# Designing a minibinder for a phage tail tube protein

The target is a tail tube protein from unclassified Caudoviricetes, possibly a single domain of it.

Target sequence: MEKLRRIMIGEKTYPFKIDLNVLEMVQEKYGSVKAFERELFGWRYRKDAEGKQMYSSDGVPMIYIVEPAVTAVKMILPAAVMEGLQIEADEHNRQMEEITEDYILHNCNVPYMDLCVMLQEEFSRCFAAKK

Starting binder sequence: ESEEKLEKRVIRILSFIGFDARLLYREPDSGIWFFYAPDKGRLIRYDASTGEAEPARREDFGSEELLERKLEELRRR

Co-folded model of the target and the binder:
């Protein structure tokens, strides 16, 4: 079937996948997948002096594009890697490799913005219409 | 973050708020990028130095001739 994307963690590459199992965790923590997407892609509503969201005269949100949120990356990276490992373990009829969230976070040496792009691209695949 | 990566990220963000937009033009040396959403006929101004993104008017582009040229180039892609 389609090969999983991989990411370097420590001395070797690991599979990672964002699928319904990962999205369920996202929804539970963030309340909605859309709220998480704002954090992962890095944007916020601009607010007026009273703290209300700003809109143009024709109702379009005015926004502020920022760096992707580290907390979002820290949440989804280990979840995606563990999902990828589980998929590969199931495919080969074996137990998933034991790995911790802390190990993944401490040993992912991919530059932060490159890591963000990898996760954003995988996340976007969940919503792409493909056959 | 490279300009190519930032462009893709901005396009995705704009889709979140309802625009199927494509990069139209990067102004030289200003940090200002213009995106265009053809299905809605909307120009969007993004200031890479401040992070601000908002709808723009055609007058904000500063040159009607250049704007029309860039729009034609975009339609041909």
């Amino acid at each position: 079937m389609e090969k999983l994307r991989r990411i370097m963690i420590g001395e070797k590459t690991y599979p990672f996948k964002i699928d319904l199992n990962v999205l369920e965790m996202v929804q539970e923590k963030y309340g909605s997948v859309k709220a998480f997407e704002r954090e992962l892609f890095g944007w916020r509503y601009r607010k007026d002096a009273e703290g209300k969201q700003m809109y143009s005269s024709d109702g379009v949100p005015m926004i502020y594009i920022v760096e992707p949120a580290v907390t979002a990356v820290k949440m989804i990276l280990p979840a995606a890697v563990m999902e990828g490992l589980q998929i590969e373990a199931d495919e080969h009829n074996r137990q998933m490799e034991e790995i911790t969230e802390d190990y993944i976070l401490h040993n992912c040496n991919v530059p932060y913005m490159d890591l963000c792009v990898m996760l954003q691209e995988e996340f976007s695949r969940c919503f792409a219409a493909k056959k | 973050e490279s300009e190519e990566k930032l462009e893709k990220r901005v396009i995705r963000i704009l889709s979140f708020i309802g625009f199927d937009a494509r990069l139209l033009y990067r102004e030289p040396d200003s940090g200002i990028w213009f995106f265009y959403a053809p299905d809605k006929g909307r120009l969007i101004r993004y200031d890479a130095s401040t992070g601000e993104a908002e709808p723009a008017r055609r007058e904000d582009f500063g040159s009607e001739e250049l704007l029309e040229r860039k729009l034609e180039e975009l339609r041909r892609r």

All structures and outcomes described here are model predictions, not experimental measurements.

## Helix 1, strand 4 and a binder loop

Problem: What does the mutation I17->N do in helix 1 of the binder?

Solution: It leaves predicted binding about the same. Isoleucine rests against the target's W43, and the polar asparagine keeps that contact while also reaching the target's I63. A hydrophobic side chain does not seem essential here. The starting sequence remains the best design so far.

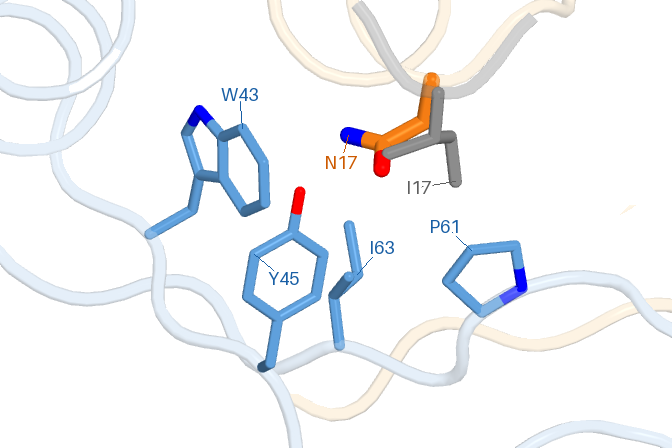
The I17->N mutation near target W43, Y45, P61 and I63, with the old side chain in gray, the new one in orange and target residues in blue. Here and below, any dashes link polar atoms that lie close in one sampled model; the description keeps to bonds found in a majority of the models.

Problem: How does a variant with E54->W, in the binder's strand 4, fare?

Solution: It ranks worse. Glutamate forms a salt bridge with the target's R46 and lies against the target's M62. Tryptophan loses the bridge and, for all its size, only grazes M62. The site probably suits a flexible polar side chain better than a bulky ring, and E54 stays.

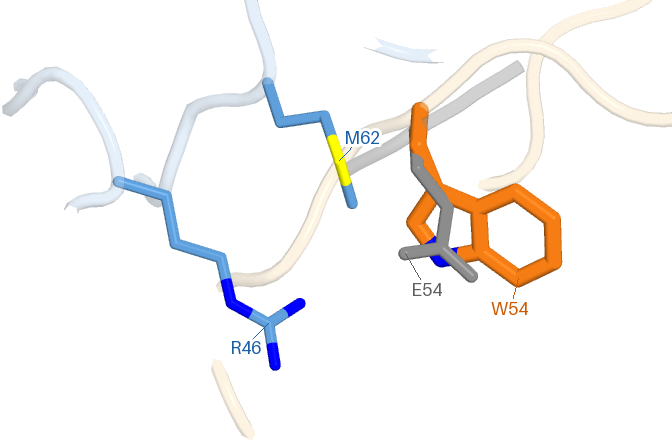
The E54->W mutation with target R46 and M62.

Problem: What follows from S49->A, in a loop of the binder?

Solution: The predicted effect is neutral. Neither serine nor alanine makes a lasting contact with the target, so removing the hydroxyl group takes nothing from the interface. The mutation is not kept.

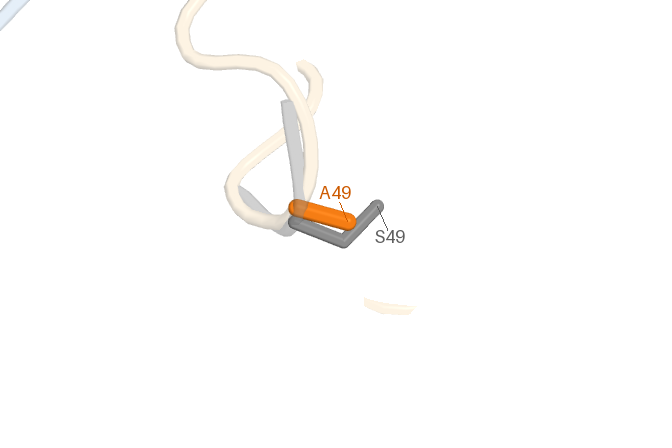
The S49->A mutation, with no target residue close enough to be drawn.

Problem: What happens with A53->G in strand 4?

Solution: This mutation is predicted to diminish binding. Alanine makes a backbone hydrogen bond with the target's I63 and also nestles against that residue. Glycine keeps only the bond, and elsewhere the binder's F16 loses touch with the target's W43. Losing the methyl group may loosen the fit in this particular design, so A53 stays.

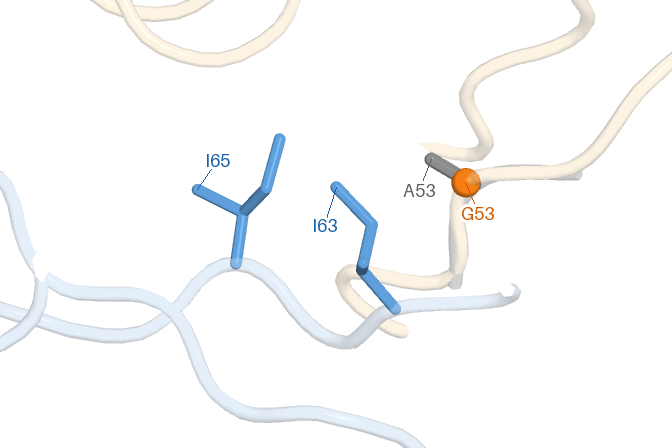
The A53->G mutation with target I63 and I65.

Problem: How does G51->V, in the same strand, compare with the best design so far?

Solution: By the model, it is less likely to bind. Glycine and valine both make a backbone hydrogen bond with the target's I65, so the contacts do not explain the drop. One possibility is that this spot needs a backbone shape or a close approach that a branched side chain hinders. G51 is retained.

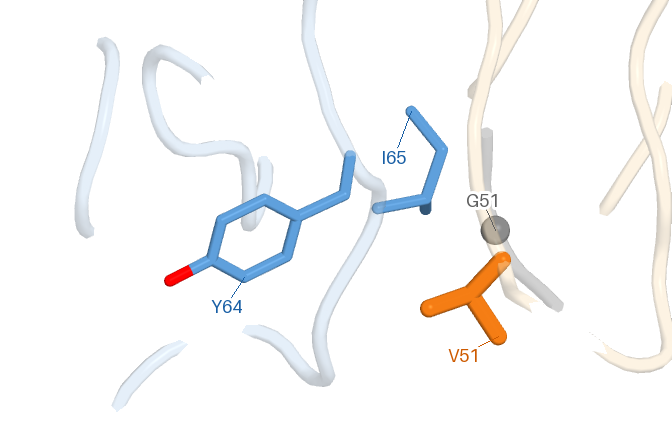
The G51->V mutation with target Y64 and I65.

Problem: What does A53->L do to strand 4?

Solution: The variant ranks level with the best design so far. Like alanine, leucine hydrogen bonds to the target's I63 through the backbone and leans against it. There appears to be room for the larger side chain, but it finds no new partner. The starting sequence is still the one to beat.

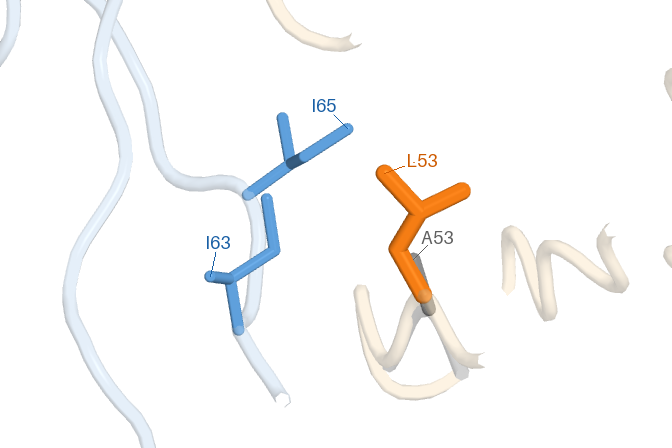
The A53->L mutation with target I63 and I65.

## Helix 1 and the target's helices

Problem: What is the effect of K5->Q, near the start of helix 1?

Solution: It is predicted to boost binding. Lysine forms a salt bridge with the target's D114 and touches the target's V117. Glutamine keeps the V117 contact and replaces the bridge with a neutral hydrogen bond. The charge pair seems dispensable, though the contacts do not show why glutamine does better. This variant becomes the best design so far.

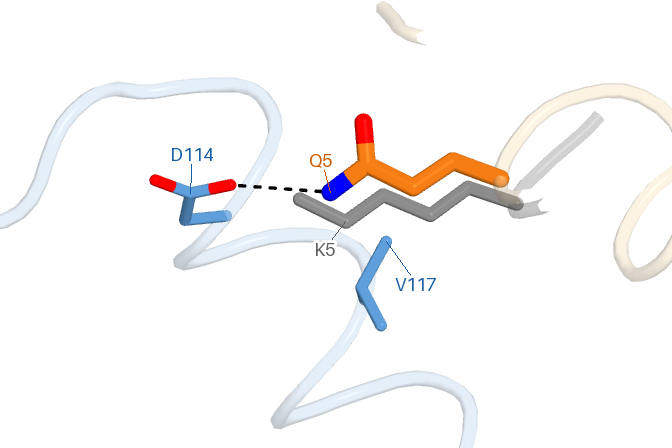
The K5->Q mutation with target D114 and V117.

Problem: How do R12->Y in helix 1 and E54->Q in strand 4 perform together?

Solution: Predicted binding hardly moves. The binder's R12 has a salt bridge to the target's E37, a hydrogen bond to its S124 and contact with its F41. Tyrosine simply lies against F41 and S124. At position 54, glutamine turns the salt bridge with the target's R46 into a hydrogen bond and still touches the target's M62.

Neither bridge looks essential, although opposing effects of the two mutations could be cancelling. The pair is not carried forward.

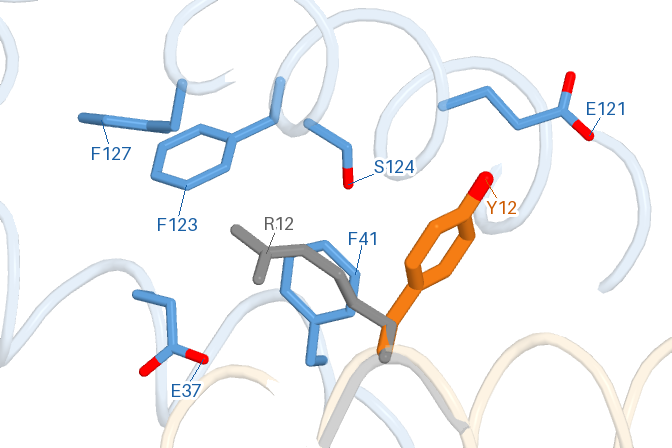
The R12->Y mutation with nearby target residues, including E37, F41 and S124.

## Around the target's R46 and Y64

Problem: What comes of reversing a charge in strand 4 with E52->K?

Solution: The ranking is essentially unchanged. Glutamate lies along the target's R46 and Y64 and forms a salt bridge with R46. Lysine touches both but puts a positive charge beside the arginine. That would normally be unfavorable, so charge seems to count for little at this position. E52 stays.

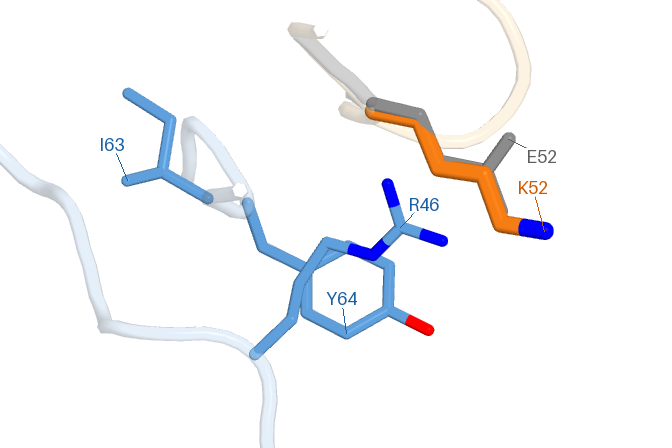
The E52->K mutation with target R46, I63 and Y64.

Problem: What about shortening the same side chain with E52->D?

Solution: This variant is about as likely to bind, by the model. Aspartate preserves the salt bridge and contact with the target's R46 but no longer reaches the target's Y64. Touching that ring appears to be optional. The best design so far is unchanged.

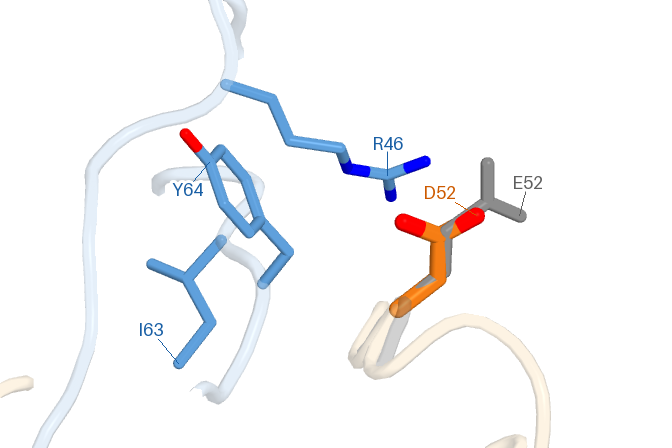
The E52->D mutation with target R46, I63 and Y64.

Problem: How does an aromatic ring, introduced by E52->W, fare there?

Solution: The predicted effect is negligible. Tryptophan rests on the target's R46, giving up both the salt bridge and the contact with the target's Y64. Elsewhere, the binder's R12 settles against the target's S124. Acidic, basic and aromatic residues all rank alike at position 52, which suggests a permissive site. Glutamate is retained.

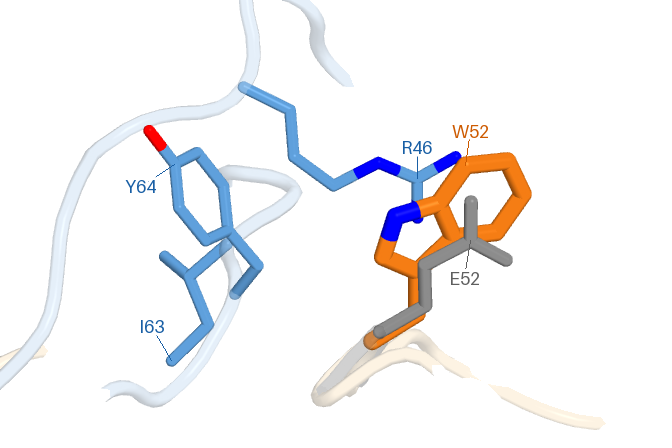
The E52->W mutation with target R46, I63 and Y64.

Problem: What happens when Q5->E in helix 1 is combined with E52->M?

Solution: The combination ranks worse. At position 5, glutamate loses glutamine's hydrogen bond to the target's D114 and its contact with the target's V117, and sets a negative charge next to D114. Methionine at 52 still touches the target's R46 and Y64 but cannot form the salt bridge.

The tolerance of position 52 casts some suspicion on Q5->E, but this variant cannot separate the two mutations. Both are dropped.

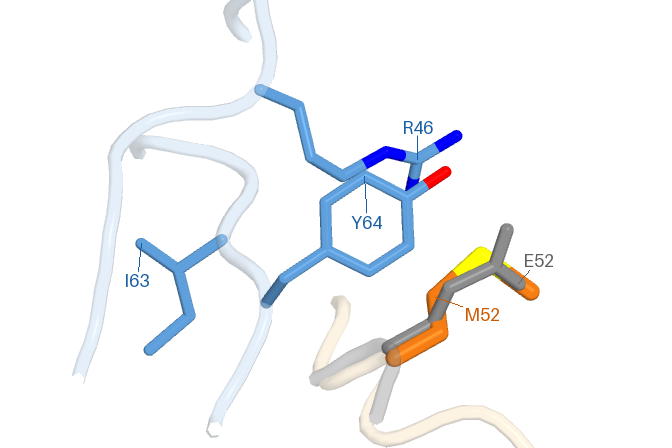
The E52->M mutation with target R46, I63 and Y64.

## The target's loop at S56 to P61 and the adjoining strand

Problem: What do F19->L, in the loop after helix 1, and P55->G, in strand 4, do as a pair?

Solution: Their predicted effect is positive. Leucine touches the target's V60 just as phenylalanine does. Proline sits against the target's S56 and V60, whereas glycine makes a backbone hydrogen bond to S56. Nearby, the binder's I17 gains contact with the target's P61. The binder's R42 trades its salt bridge with the target's D58 for a hydrogen bond to that residue's backbone, and now meets V60.

Smaller side chains and a freer backbone may let the target's loop settle more comfortably, but neither mutation can be credited alone. Both join K5->Q in the best design so far.

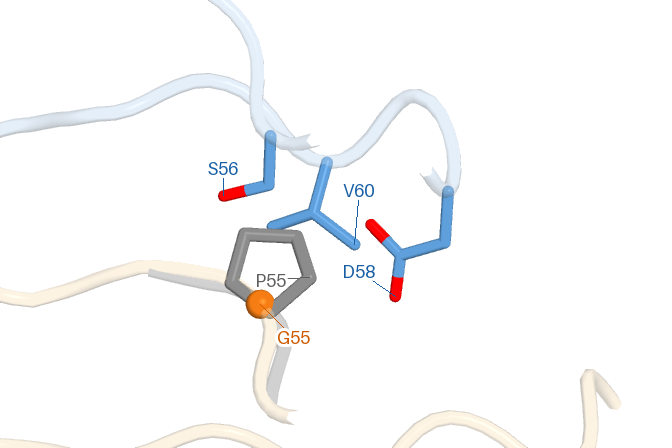
The P55->G mutation with target S56, D58 and V60.

Problem: With L19 and G55 in place, what does A53->G do?

Solution: This time it makes no clear difference to predicted binding. Glycine again loses the side-chain contact with the target's I63, while the backbone keeps its hydrogen bonds to I63 and to the target's R46. The bond to R46, absent from the starting design, may make the methyl group less important. A mutation's cost can depend on its surroundings. A53 is kept.

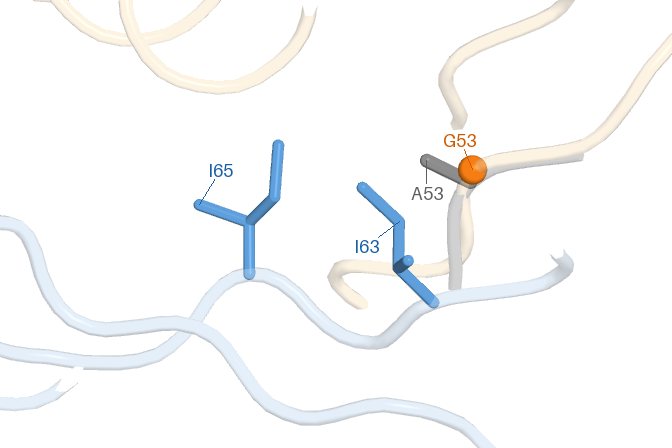
The A53->G mutation with target I63 and I65.

Problem: How does the binder respond to V10->F in helix 1 together with Y46->P in strand 3?

Solution: The variant ranks far worse. The binder's V10 and Y46 both press against the target's I65. Phenylalanine maintains contact, but proline scarcely reaches it. The binder's I13 also loses I65, and its E52 no longer lies against the target's R46. The binder's R42 reverts from its backbone hydrogen bond to a salt bridge with the target's D58. New contacts from binder E1 to target V117 and binder A53 to target I65 do not compensate.

Proline lacks the backbone NH that strands use for pairing, and phenylalanine may crowd a space that fits valine. Either could disturb the hydrophobic cluster around I65, and neither is kept.

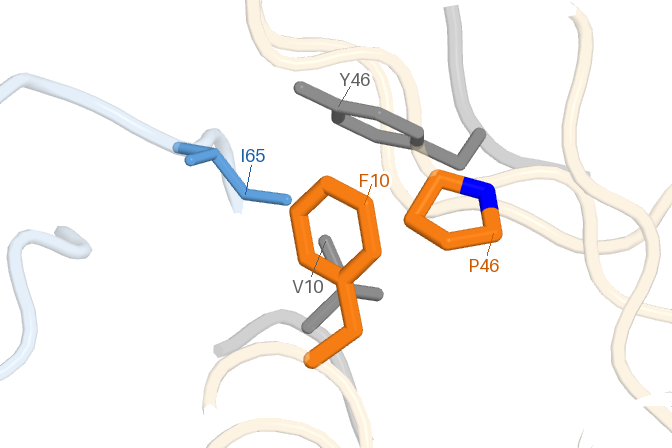
The V10->F and Y46->P mutations with target I65.

## Helix 1 along the target's W43 and D114

Problem: What is the result of F16->L in helix 1?

Solution: Predicted binding holds steady. Phenylalanine touches the target's E37, F41 and W43, while leucine reaches only E37 and F41. The aromatic contact with W43 therefore seems to contribute little. The best design so far keeps F16.

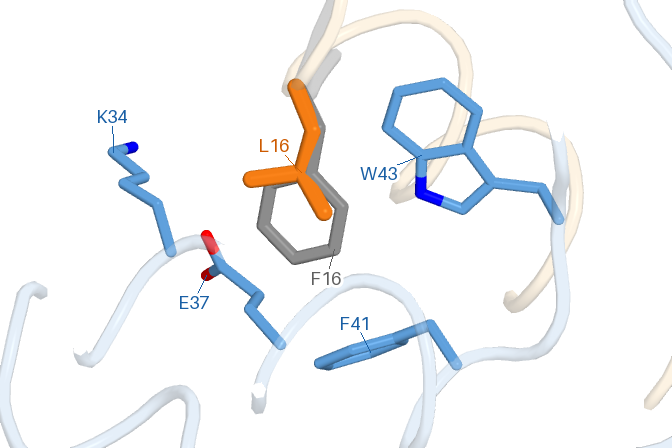
The F16->L mutation with target K34, E37, F41 and W43.

Problem: What does Q5->E do on its own in helix 1?

Solution: It ranks about equal to the best design so far. Glutamate replaces the hydrogen bond to the target's D114 with a close approach of like charges, but here it stays against the target's V117. That repulsion alone is thus a doubtful explanation for the earlier drop with E52->M, although the binder has changed since then. Q5 stays.

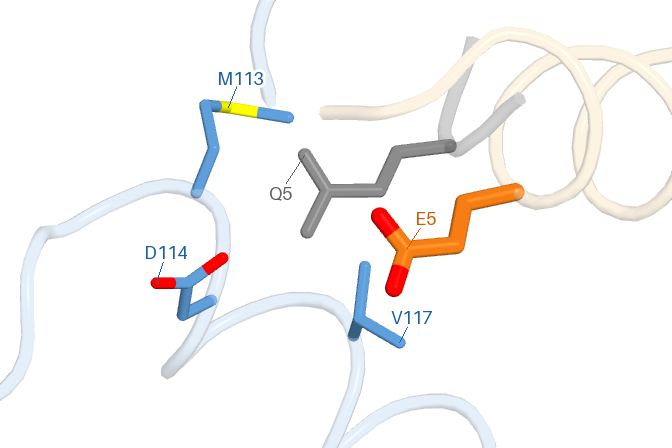
The Q5->E mutation with target M113, D114 and V117.

Problem: How does a polar side chain fare in the variant F16->Q?

Solution: By the model, this variant is more likely to bind. Glutamine keeps phenylalanine's contacts with the target's E37 and F41 and forms a hydrogen bond to the target's W43, which the ring only touched. Since leucine brings no gain, that bond is a likelier cause than smaller size. An amide may also sit more comfortably beside the charged E37. The mutation is added to the best design so far.

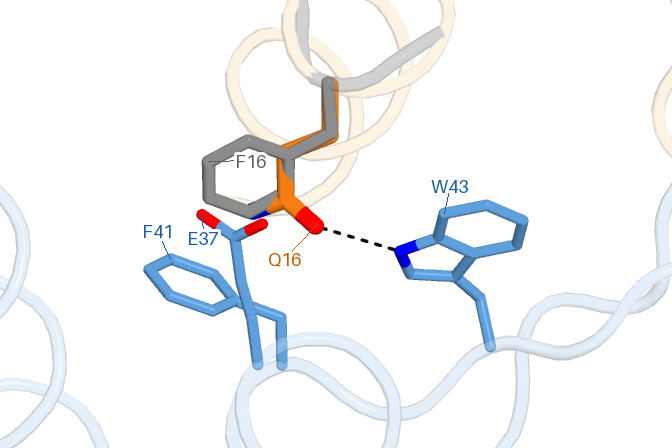
The F16->Q mutation with target E37, F41 and W43.

Problem: What does Q5->M change in helix 1?

Solution: The predicted effect is close to nil. Methionine gives up the hydrogen bond to the target's D114, keeps contact with the target's V117 and adds the target's M113. Hydrophobic contact may stand in for the bond, or the bond may simply matter little. Glutamine is retained.

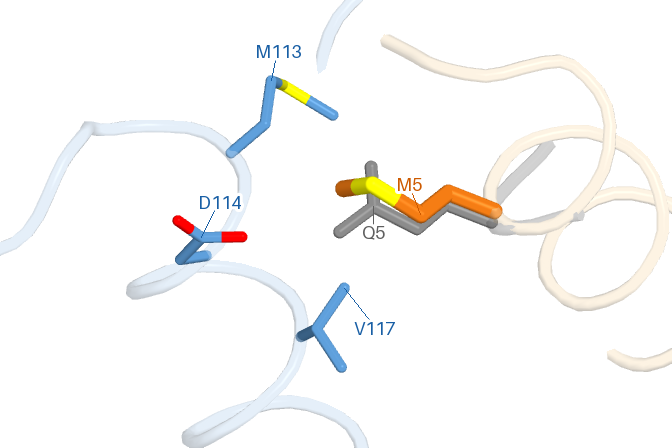
The Q5->M mutation with target M113, D114 and V117.

## What the predictions favor for this target

The best design overall carries K5->Q, F16->Q, F19->L and P55->G. It ranks far better than the starting design, and the model is confident in its interface.

Final binder sequence: ESEEQLEKRVIRILSQIGLDARLLYREPDSGIWFFYAPDKGRLIRYDASTGEAEGARREDFGSEELLERKLEELRRR

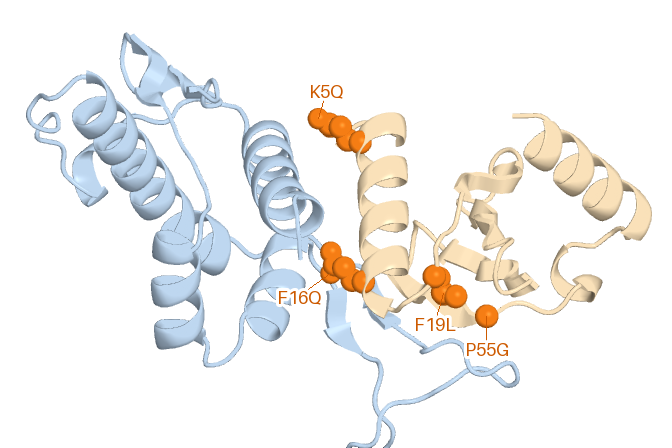
The whole final complex, with the target in pale blue, the binder in pale orange and the side chains that differ from the start as orange spheres.

The predictions favor a binder that pairs a strand with the target and covers the neighboring hydrophobic surface with a helix. Binder G51 and A53 make the backbone hydrogen bonds to target I65 and I63. Glycine is preferred over valine at 51. Position 53 accepts alanine or leucine, while glycine is tolerated in only one of the two settings tried.

Binder V10, I13 and Y46 surround target I65, and I13 also meets target F41 and W43. Binder R9 hydrogen bonds to the backbone of target F41 and V66. R9 and I13 are never varied, so their importance is inferred from their contacts alone.

Around this core, the predictions favor glutamine at binder position 16, where it bonds to target W43. At binder position 5, glutamine outranks lysine, and glutamate or methionine alone does about as well as glutamine. Binder L19 and G55 are favored as a pair against the target loop bearing S56 and V60. Binder position 54 appears to want a polar partner for target R46, while positions 17, 49 and 52 tolerate the single mutations tried.

The changes to avoid are valine at binder position 51, tryptophan at 54, E5 combined with M52 and, above all, F10 combined with P46. Salt bridges often prove replaceable in these predictions, so preserving the strand pairing and the fit around target I65 looks more valuable than adding charge.